# Designing a nanobody against RNA polymerase subunit sigma-24

The target is bacterial RNA polymerase subunit sigma-24.

Target sequence: MIKTDLSDSCLISLYKKGNEEALSSLFERHKSRIFTTVFFIVKDRYVAEDILQEVFIKTINVIKSKKYNEQGKFLPWILRVAHNMAIDNFRKEKRHPKITLADGSDIFNCLKFSESTDDNETLSKSSKRYLKKMILKLPEKQREVLVMRLYMNMSFQEIAKETGVSINTALGRMRYALLALRKKIKIKQIAYE

Starting nanobody, numbered sequentially like the target: QVQLVESGGSLVQPGGSLRLSCAASGRTSDIDVMGWFRQAPGKEREFVAAISWSSGKTNYADSAKGRFTLSRDNTKNTVYLQMNSLKPDDTAVYYCAAPLLDILTGNLNLYMYWGQGTQVTVSS

A model of the two together, with the target as the first chain:
Amino acid sequence: MIKTDLSDSCLISLYKKGNEEALSSLFERHKSRIFTTVFFIVKDRYVAEDILQEVFIKTINVIKSKKYNEQGKFLPWILRVAHNMAIDNFRKEKRHPKITLADGSDIFNCLKFSESTDDNETLSKSSKRYLKKMILKLPEKQREVLVMRLYMNMSFQEIAKETGVSINTALGRMRYALLALRKKIKIKQIAYE
Amino acid sequence: QVQLVESGGSLVQPGGSLRLSCAASGRTSDIDVMGWFRQAPGKEREFVAAISWSSGKTNYADSAKGRFTLSRDNTKNTVYLQMNSLKPDDTAVYYCAAPLLDILTGNLNLYMYWGQGTQVTVSS
Repeated sequence: MIKTDLSDSCLISLYKKGNEEALSSLFERHKSRIFTTVFFIVKDRYVAEDILQEVFIKTINVIKSKKYNEQGKFLPWILRVAHNMAIDNFRKEKRHPKITLADGSDIFNCLKFSESTDDNETLSKSSKRYLKKMILKLPEKQREVLVMRLYMNMSFQEIAKETGVSINTALGRMRYALLALRKKIKIKQIAYE
Repeated sequence: QVQLVESGGSLVQPGGSLRLSCAASGRTSDIDVMGWFRQAPGKEREFVAAISWSSGKTNYADSAKGRFTLSRDNTKNTVYLQMNSLKPDDTAVYYCAAPLLDILTGNLNLYMYWGQGTQVTVSS
């Protein structure tokens, strides 16, 4: 039975009581966000998949230990774990950028573009792929804030706390990220006309 | 900077109509999309509709389709939300907002400019 309406705290409690399906539901709920966070750091789909598995294994071990204290902050916690593992992996790769073009399905889910209206133009599949490429080209700190806002659904107060900057700095980084994307999107439109 | 001011919120009877306005001022050349969101008591803010100033294209949430109509007046830098066949479920504070990307998005996390909100109440 899928418990999609249950909170993270409820699913963790069920898992501790022996319900393995609760753990599967918890990971499926957050898998895309964790993957995207890792992918934007390591820039390689297969490395990101490997790190995702390591994140899940560590999460299982921490939950089974008495040291995990659930306070309704599971998603921020697991994303922090994933982020740190991705950074460690990126440093070990000696900064050889390996940009692997995925089919773009994860980025579409993260950005949550509206496709619900019959009369409105939706972003084409090629435009969505182009947007993903442009996000990958953003300066690291701007891309980080954009991902935290869009993928991790964090408030600017939360982003500021996680990155160790002021709220005004986090807002500025988001603004510059969006303006850079806007400019790059306009350049593509001109080139294809 | 861009400043957004909503107006027109009031008390209406079920089945009634109401027109909301959002006037934009400041560096309005930096934005091409205006959106409407609403927040009912105890609920999360949700997307209602968006319109492009340059093209007039629109995007409506399912809850708004067929009942709400967006229009724009470029000479007044104002967007209008015509709400018809109002239901008690439409009771909320209505916010106008603008994103920095030129897309008709329902994703509130892309909206960087927000108005103060205007209260719409549909009496039971």

All structures and binding outcomes here are computed, and none has been tested experimentally.

## Variant 1

The nanobody's CDR3 takes L to F at position 100, D to E at 102 and N to G at 109. On the target, L100 packs against R175, L178 and L179, D102 forms salt bridges with R182 and K186, and N109 hydrogen-bonds to R149's backbone and N153. Does this variant retain less predicted affinity than the starting design?

Result: Yes, it is predicted to retain far less. No reliable pose emerges. Glycine cannot make asparagine's side-chain hydrogen bonds, which may contribute.

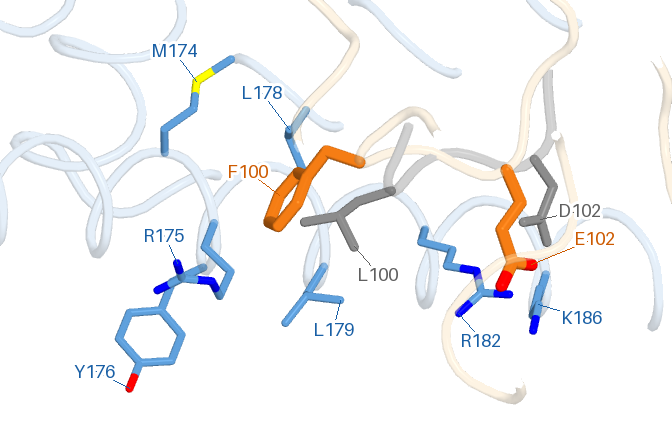
Substitutions at 100 and 102 overlaid on the earlier pose near target L178 and R182, with old side chains gray, new ones orange and target residues blue. Each close-up shows one of several predicted models, with close polar atoms joined by dashes; the text goes by what most predictions agree on, which may be fewer bonds.

## Variant 2

This variant has D to P at position 32, L to F at 101 and L to A at 104. L101 rests against target L178, L181 and R182, while D32 grazes target R182 and L104 grazes target N120. Would one anticipate weaker predicted binding than for the best design so far?

Result: Yes, much weaker binding is predicted. The placement is uncertain; perhaps a rigid ring fits poorly in L101's space.

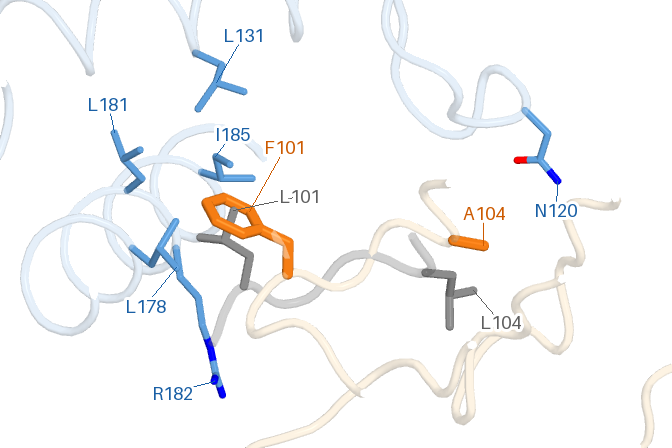
Substitutions at 101 and 104 near target N120, L178 and L181.

## Variant 3

Here come S to D at position 29, L to W at 100, N to Q at 109 and L to T at 110. S29 brushes target R182, L100 and N109 sit as before, and L110 meets target L150. Is the combination expected to enhance or reduce affinity?

Result: It is expected to reduce it sharply. With no dependable pose, one can only suspect crowding at 100 or lost nonpolar surface at 110.

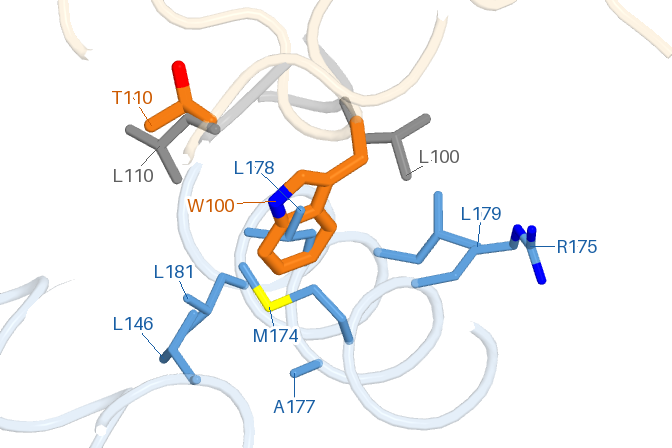
Substitutions at 100 and 110 overlaid on the earlier pose near target L178, L179 and L181.

## Variant 4

The substitutions are D to S at position 32, I to L at 103 and M to L at 112. D32 skims target R182, I103 contacts target L123, and M112 lies against target F156, M174 and L178. Does the variant retain less predicted affinity than the best design so far?

Result: Yes, it is predicted to retain less. Its pose is unresolved, but branched leucine may lack methionine's flexible reach.

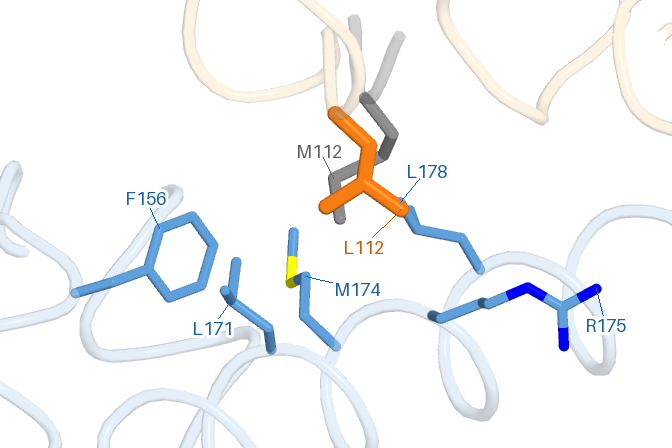
M to L at 112 near target F156, M174 and L178.

## Variant 5

Next are L to Y at position 100, N to S at 107 and M to E at 112. L100 and M112 flank target L178, and N107 lightly touches target L150. Would one anticipate a drop in predicted binding?

Result: Yes, far weaker binding is expected. No convincing pose appears. Placing a charge in M112's nonpolar surroundings is plausibly costly.

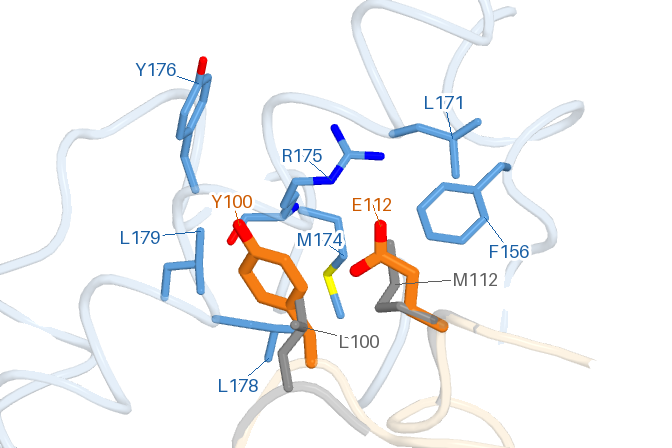
Substitutions at 100 and 112 overlaid on the earlier pose near target F156, M174 and L178.

## Variant 6

This variant combines I to F at position 31, T to I at 58, L to M at 100 and D to L at 102. I31 grazes target R182, T58 has no stable contact, L100 packs on a target helix, and D102 pairs with target R182 and K186. Is this expected to enhance or reduce affinity?

Result: A large reduction is expected. The pose is unreliable, and removing D102's charge is one possible cause.

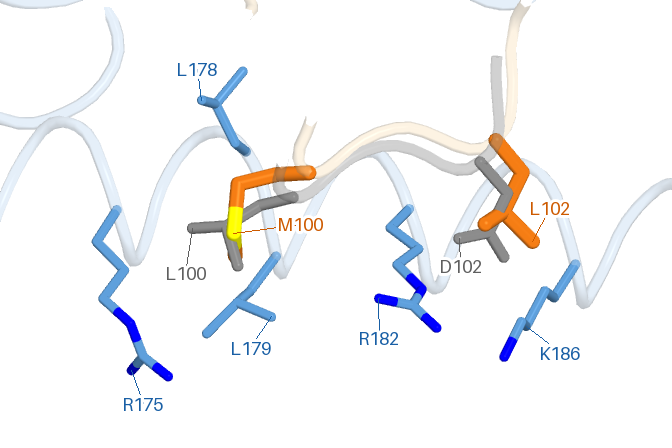
Substitutions at 100 and 102 near target L178, R182 and K186.

## Variant 7

CDR3 takes D to Y at position 102, I to V at 103 and T to Q at 105. D102 pairs with target R182 and K186, I103 meets target L123, and T105 has no regular partner. Does less predicted affinity remain?

Result: Yes, less is predicted to remain. No pose is trustworthy, though losing a charge and shortening a nonpolar side chain could both matter.

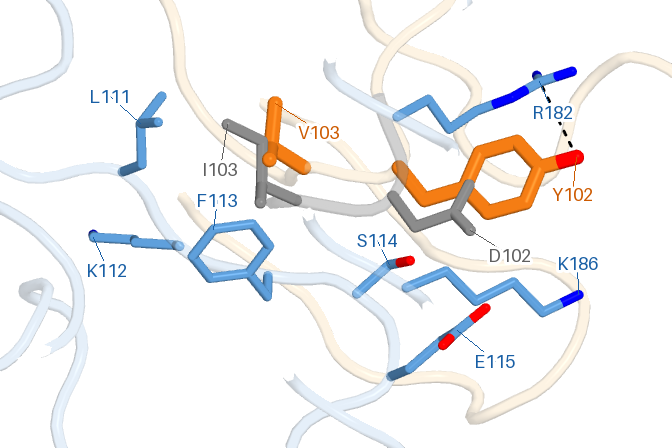
Substitutions at 102 and 103 with target F113, R182 and K186.

## Variant 8

The substitutions are D to P at position 32, K to R at 57, I to L at 103 and L to W at 110. D32 brushes target R182, K57 has no lasting contact, I103 meets target L123, and L110 meets target L150. Would one anticipate weaker predicted binding?

Result: No, much better binding is predicted, and all four substitutions carry forward. The pose shifts. W110 spans target L131, L150, L178 and L181, and R57 rests on target Y192. P32 and L103 make only light contact. The nanobody gains hydrogen bonds to target R182 and D119 but loses D102's salt bridges. Tryptophan's broad ring probably suits the leucine cluster, although no variant isolates its effect.

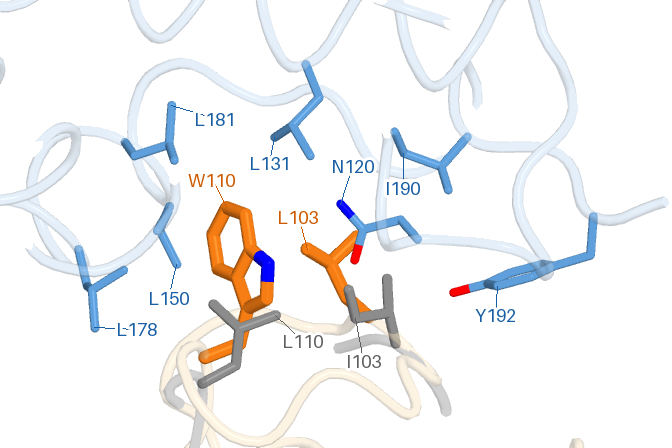
Substitutions at 110 and 103 near target L131, L150, L178, L181 and Y192.

## Variant 9

The new best design takes R to F at position 57, N to L at 59 and T to Y at 105. R57 contacts target Y192, N59 contacts target T122, and T105 hydrogen-bonds to target N120. Is this expected to enhance or reduce affinity?

Result: It is expected to reduce it greatly. None of the new side chains holds a steady contact, and nanobody N107 loses target D119. L104 gains target L123, apparently too little to compensate.

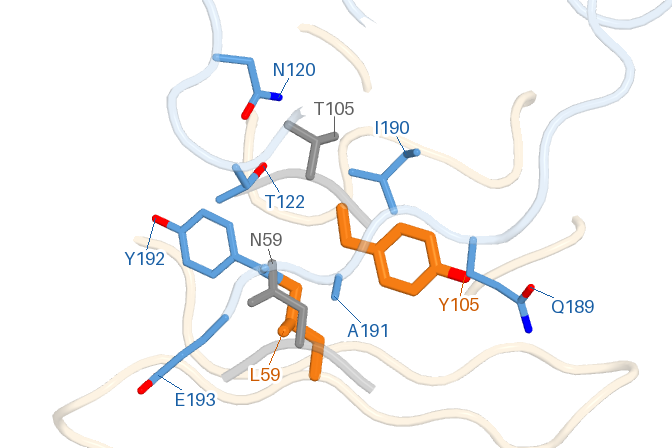
Substitutions at 59 and 105 near target N120, T122 and Y192.

## Variant 10

Here come L to G at position 100, D to S at 102, L to F at 104 and N to T at 109. L100 packs on target R175, L178 and L179, N109 bonds to target R149 and N153, and D102 and L104 skim target Y192. Does the variant retain less predicted affinity than the best design so far?

Result: Yes, it is predicted to keep far less. It finds no settled pose. Glycine removes the side-chain packing, and threonine may be too short for N109's bonds.

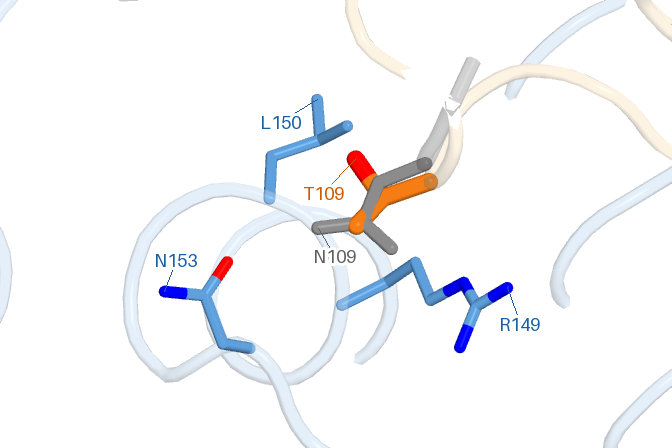
N to T at 109 overlaid on the earlier pose near target R149, L150 and N153.

## Variant 11

This variant has R to I at position 57, L to Y at 103 and W to F at 110. R57 leans on target Y192, L103 grazes target L131 and Y192, and W110 covers the target's leucine cluster. Would one anticipate a drop in predicted binding?

Result: Yes, much weaker binding is expected. The pose is doubtful; a smaller ring may cover the cluster less well.

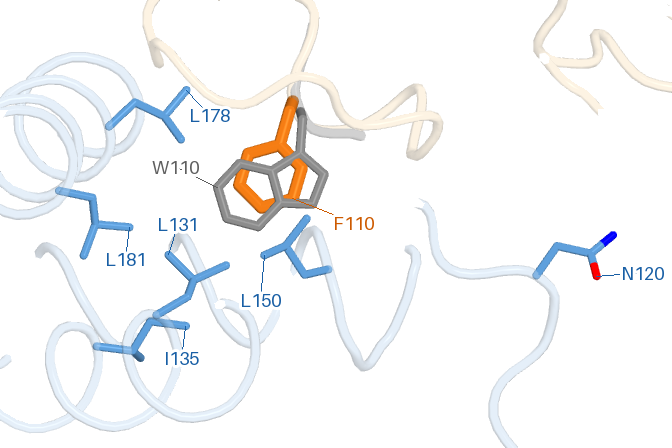
W to F at 110 near target L131, L150, L178 and L181.

## Variant 12

The substitutions are D to Q at position 30, L to I at 101 and L to F at 104. D30 forms a salt bridge with target R182, L101 packs on target L178, L181 and R182, and L104 brushes target T122 and Y192. Is this expected to enhance or reduce affinity?

Result: A steep reduction is expected. Q30 keeps only a backbone bond to target R182, I101 trades target L178 for I185, and F104 packs on target Y192. Nanobody L100 loses its backbone bond to R182, while D102 regains a salt bridge there. These mixed changes do not clearly explain so large a drop.

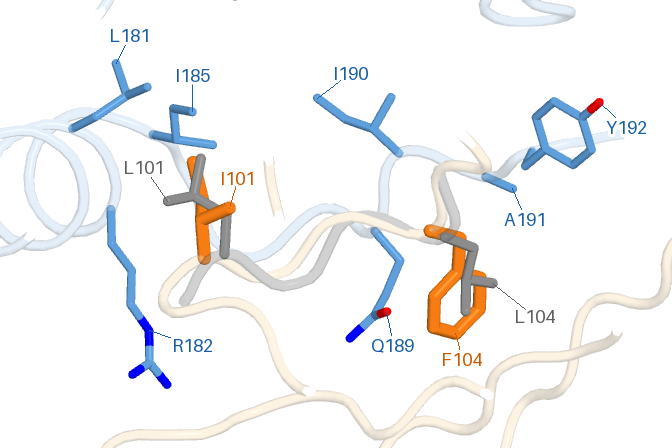
Substitutions at 101 and 104 near target L181, I185 and Y192.

## Variant 13

Next are D to E at position 30, L to P at 103 and T to F at 105. D30 pairs with target R182, L103 skims target L131 and Y192, and T105 bonds to target N120. Does less predicted affinity remain?

Result: No, the variant is predicted to hold more, and all three substitutions carry forward. P103 packs against target I187 and I190, and F105 against target L123 and L131. E30 only grazes target R182, which now pairs with nanobody D102. The added nonpolar packing plausibly outweighs the lost polar bonds, and proline may stiffen the loop.

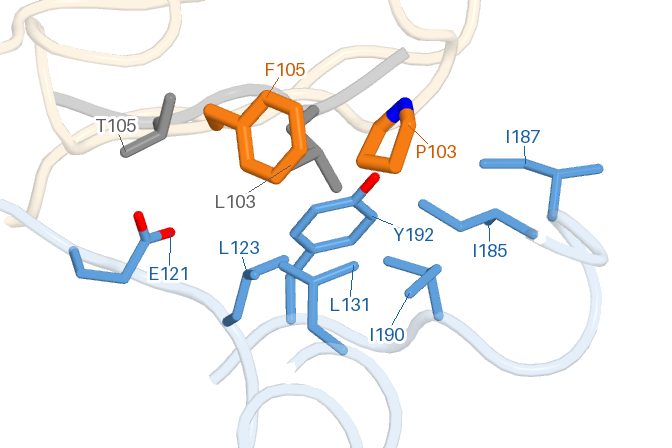
Substitutions at 103 and 105 near target L123, L131, I187 and I190.

## Variant 14

The updated design takes D to Q at position 102, P to F at 103 and F to Y at 105. D102 pairs with target R182, while P103 and F105 sit on the target's isoleucines and leucines. Would one anticipate weaker predicted binding?

Result: Yes, far weaker binding is predicted. No credible pose forms. The lost charge, a looser loop or a hydroxyl among leucines could each contribute.

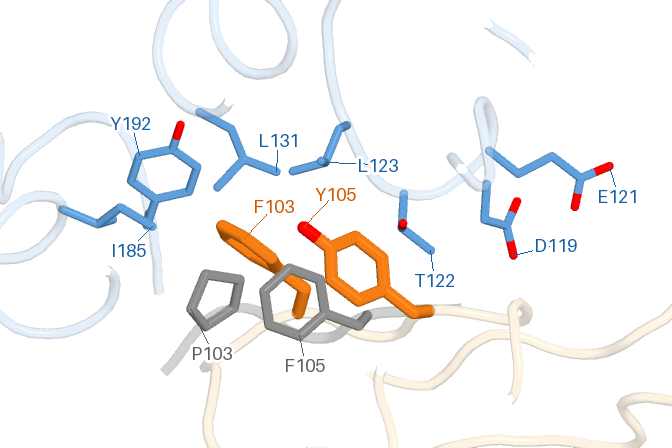
Substitutions at 103 and 105 near target L123, L131 and I185.

## Variant 15

This variant combines D to Q at position 102, N to A at 107 and W to K at 110. D102 pairs with target R182, N107's backbone bonds to target E121, and W110 packs on target L150, L178 and L181. Is this expected to enhance or reduce affinity?

Result: It is expected to reduce it severely. The placement is uncertain, but charged lysine probably suits the leucine cluster poorly.

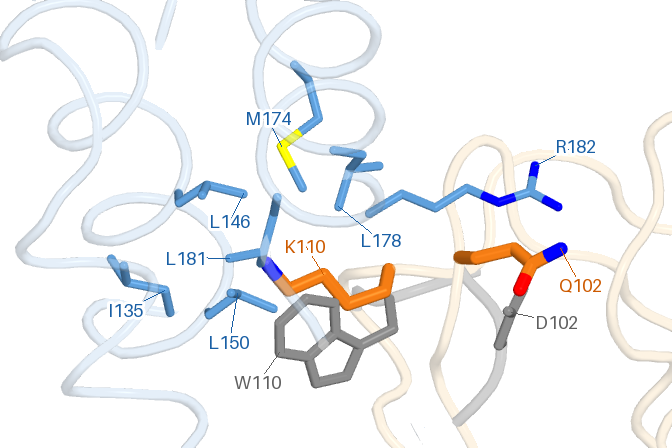
Substitutions at 110 and 102 overlaid on the earlier pose near target L150, L178 and R182.

## The best design

Variant 13 is best overall, with a confidently modelled interface and far better predicted binding than the start. It carries E30, P32, R57, P103, F105 and W110.

Final sequence: QVQLVESGGSLVQPGGSLRLSCAASGRTSEIPVMGWFRQAPGKEREFVAAISWSSGRTNYADSAKGRFTLSRDNTKNTVYLQMNSLKPDDTAVYYCAAPLLDPLFGNLNWYMYWGQGTQVTVSS

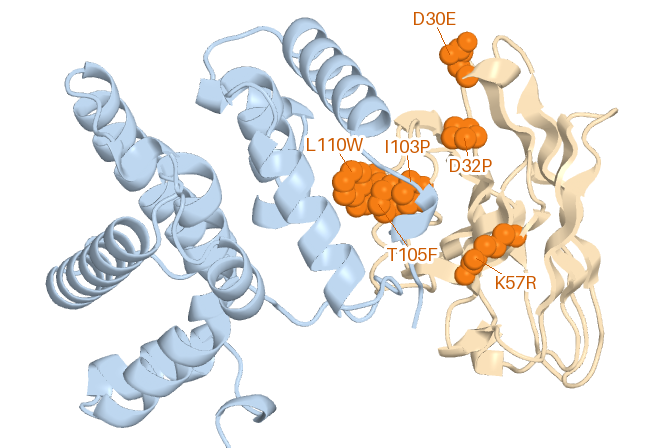
The final complex, with the target pale blue, the nanobody pale orange and side chains differing from the start as orange spheres.

## What this target wants

The predictions favor a largely nonpolar CDR3. Leucines at 100 and 101 and methionine at 112 surround target L178, and tryptophan at 110 covers target L150, L178 and L181. Proline at 103 meets target I187 and I190, and phenylalanine at 105 meets target L123 and L131.

Around this core, they favor aspartate at 102 for target R182, asparagine at 109 for target R149 and N153, and arginine at 57 and asparagine at 59 near target Y192 and T122.

They argue against charges at 110 or 112, aromatic rings at 100, 101 or 103, tyrosine at 105, and replacing nanobody N109. Because substitutions always came in groups, these preferences remain inferences: P32 and L103 each appear in both losing and winning variants.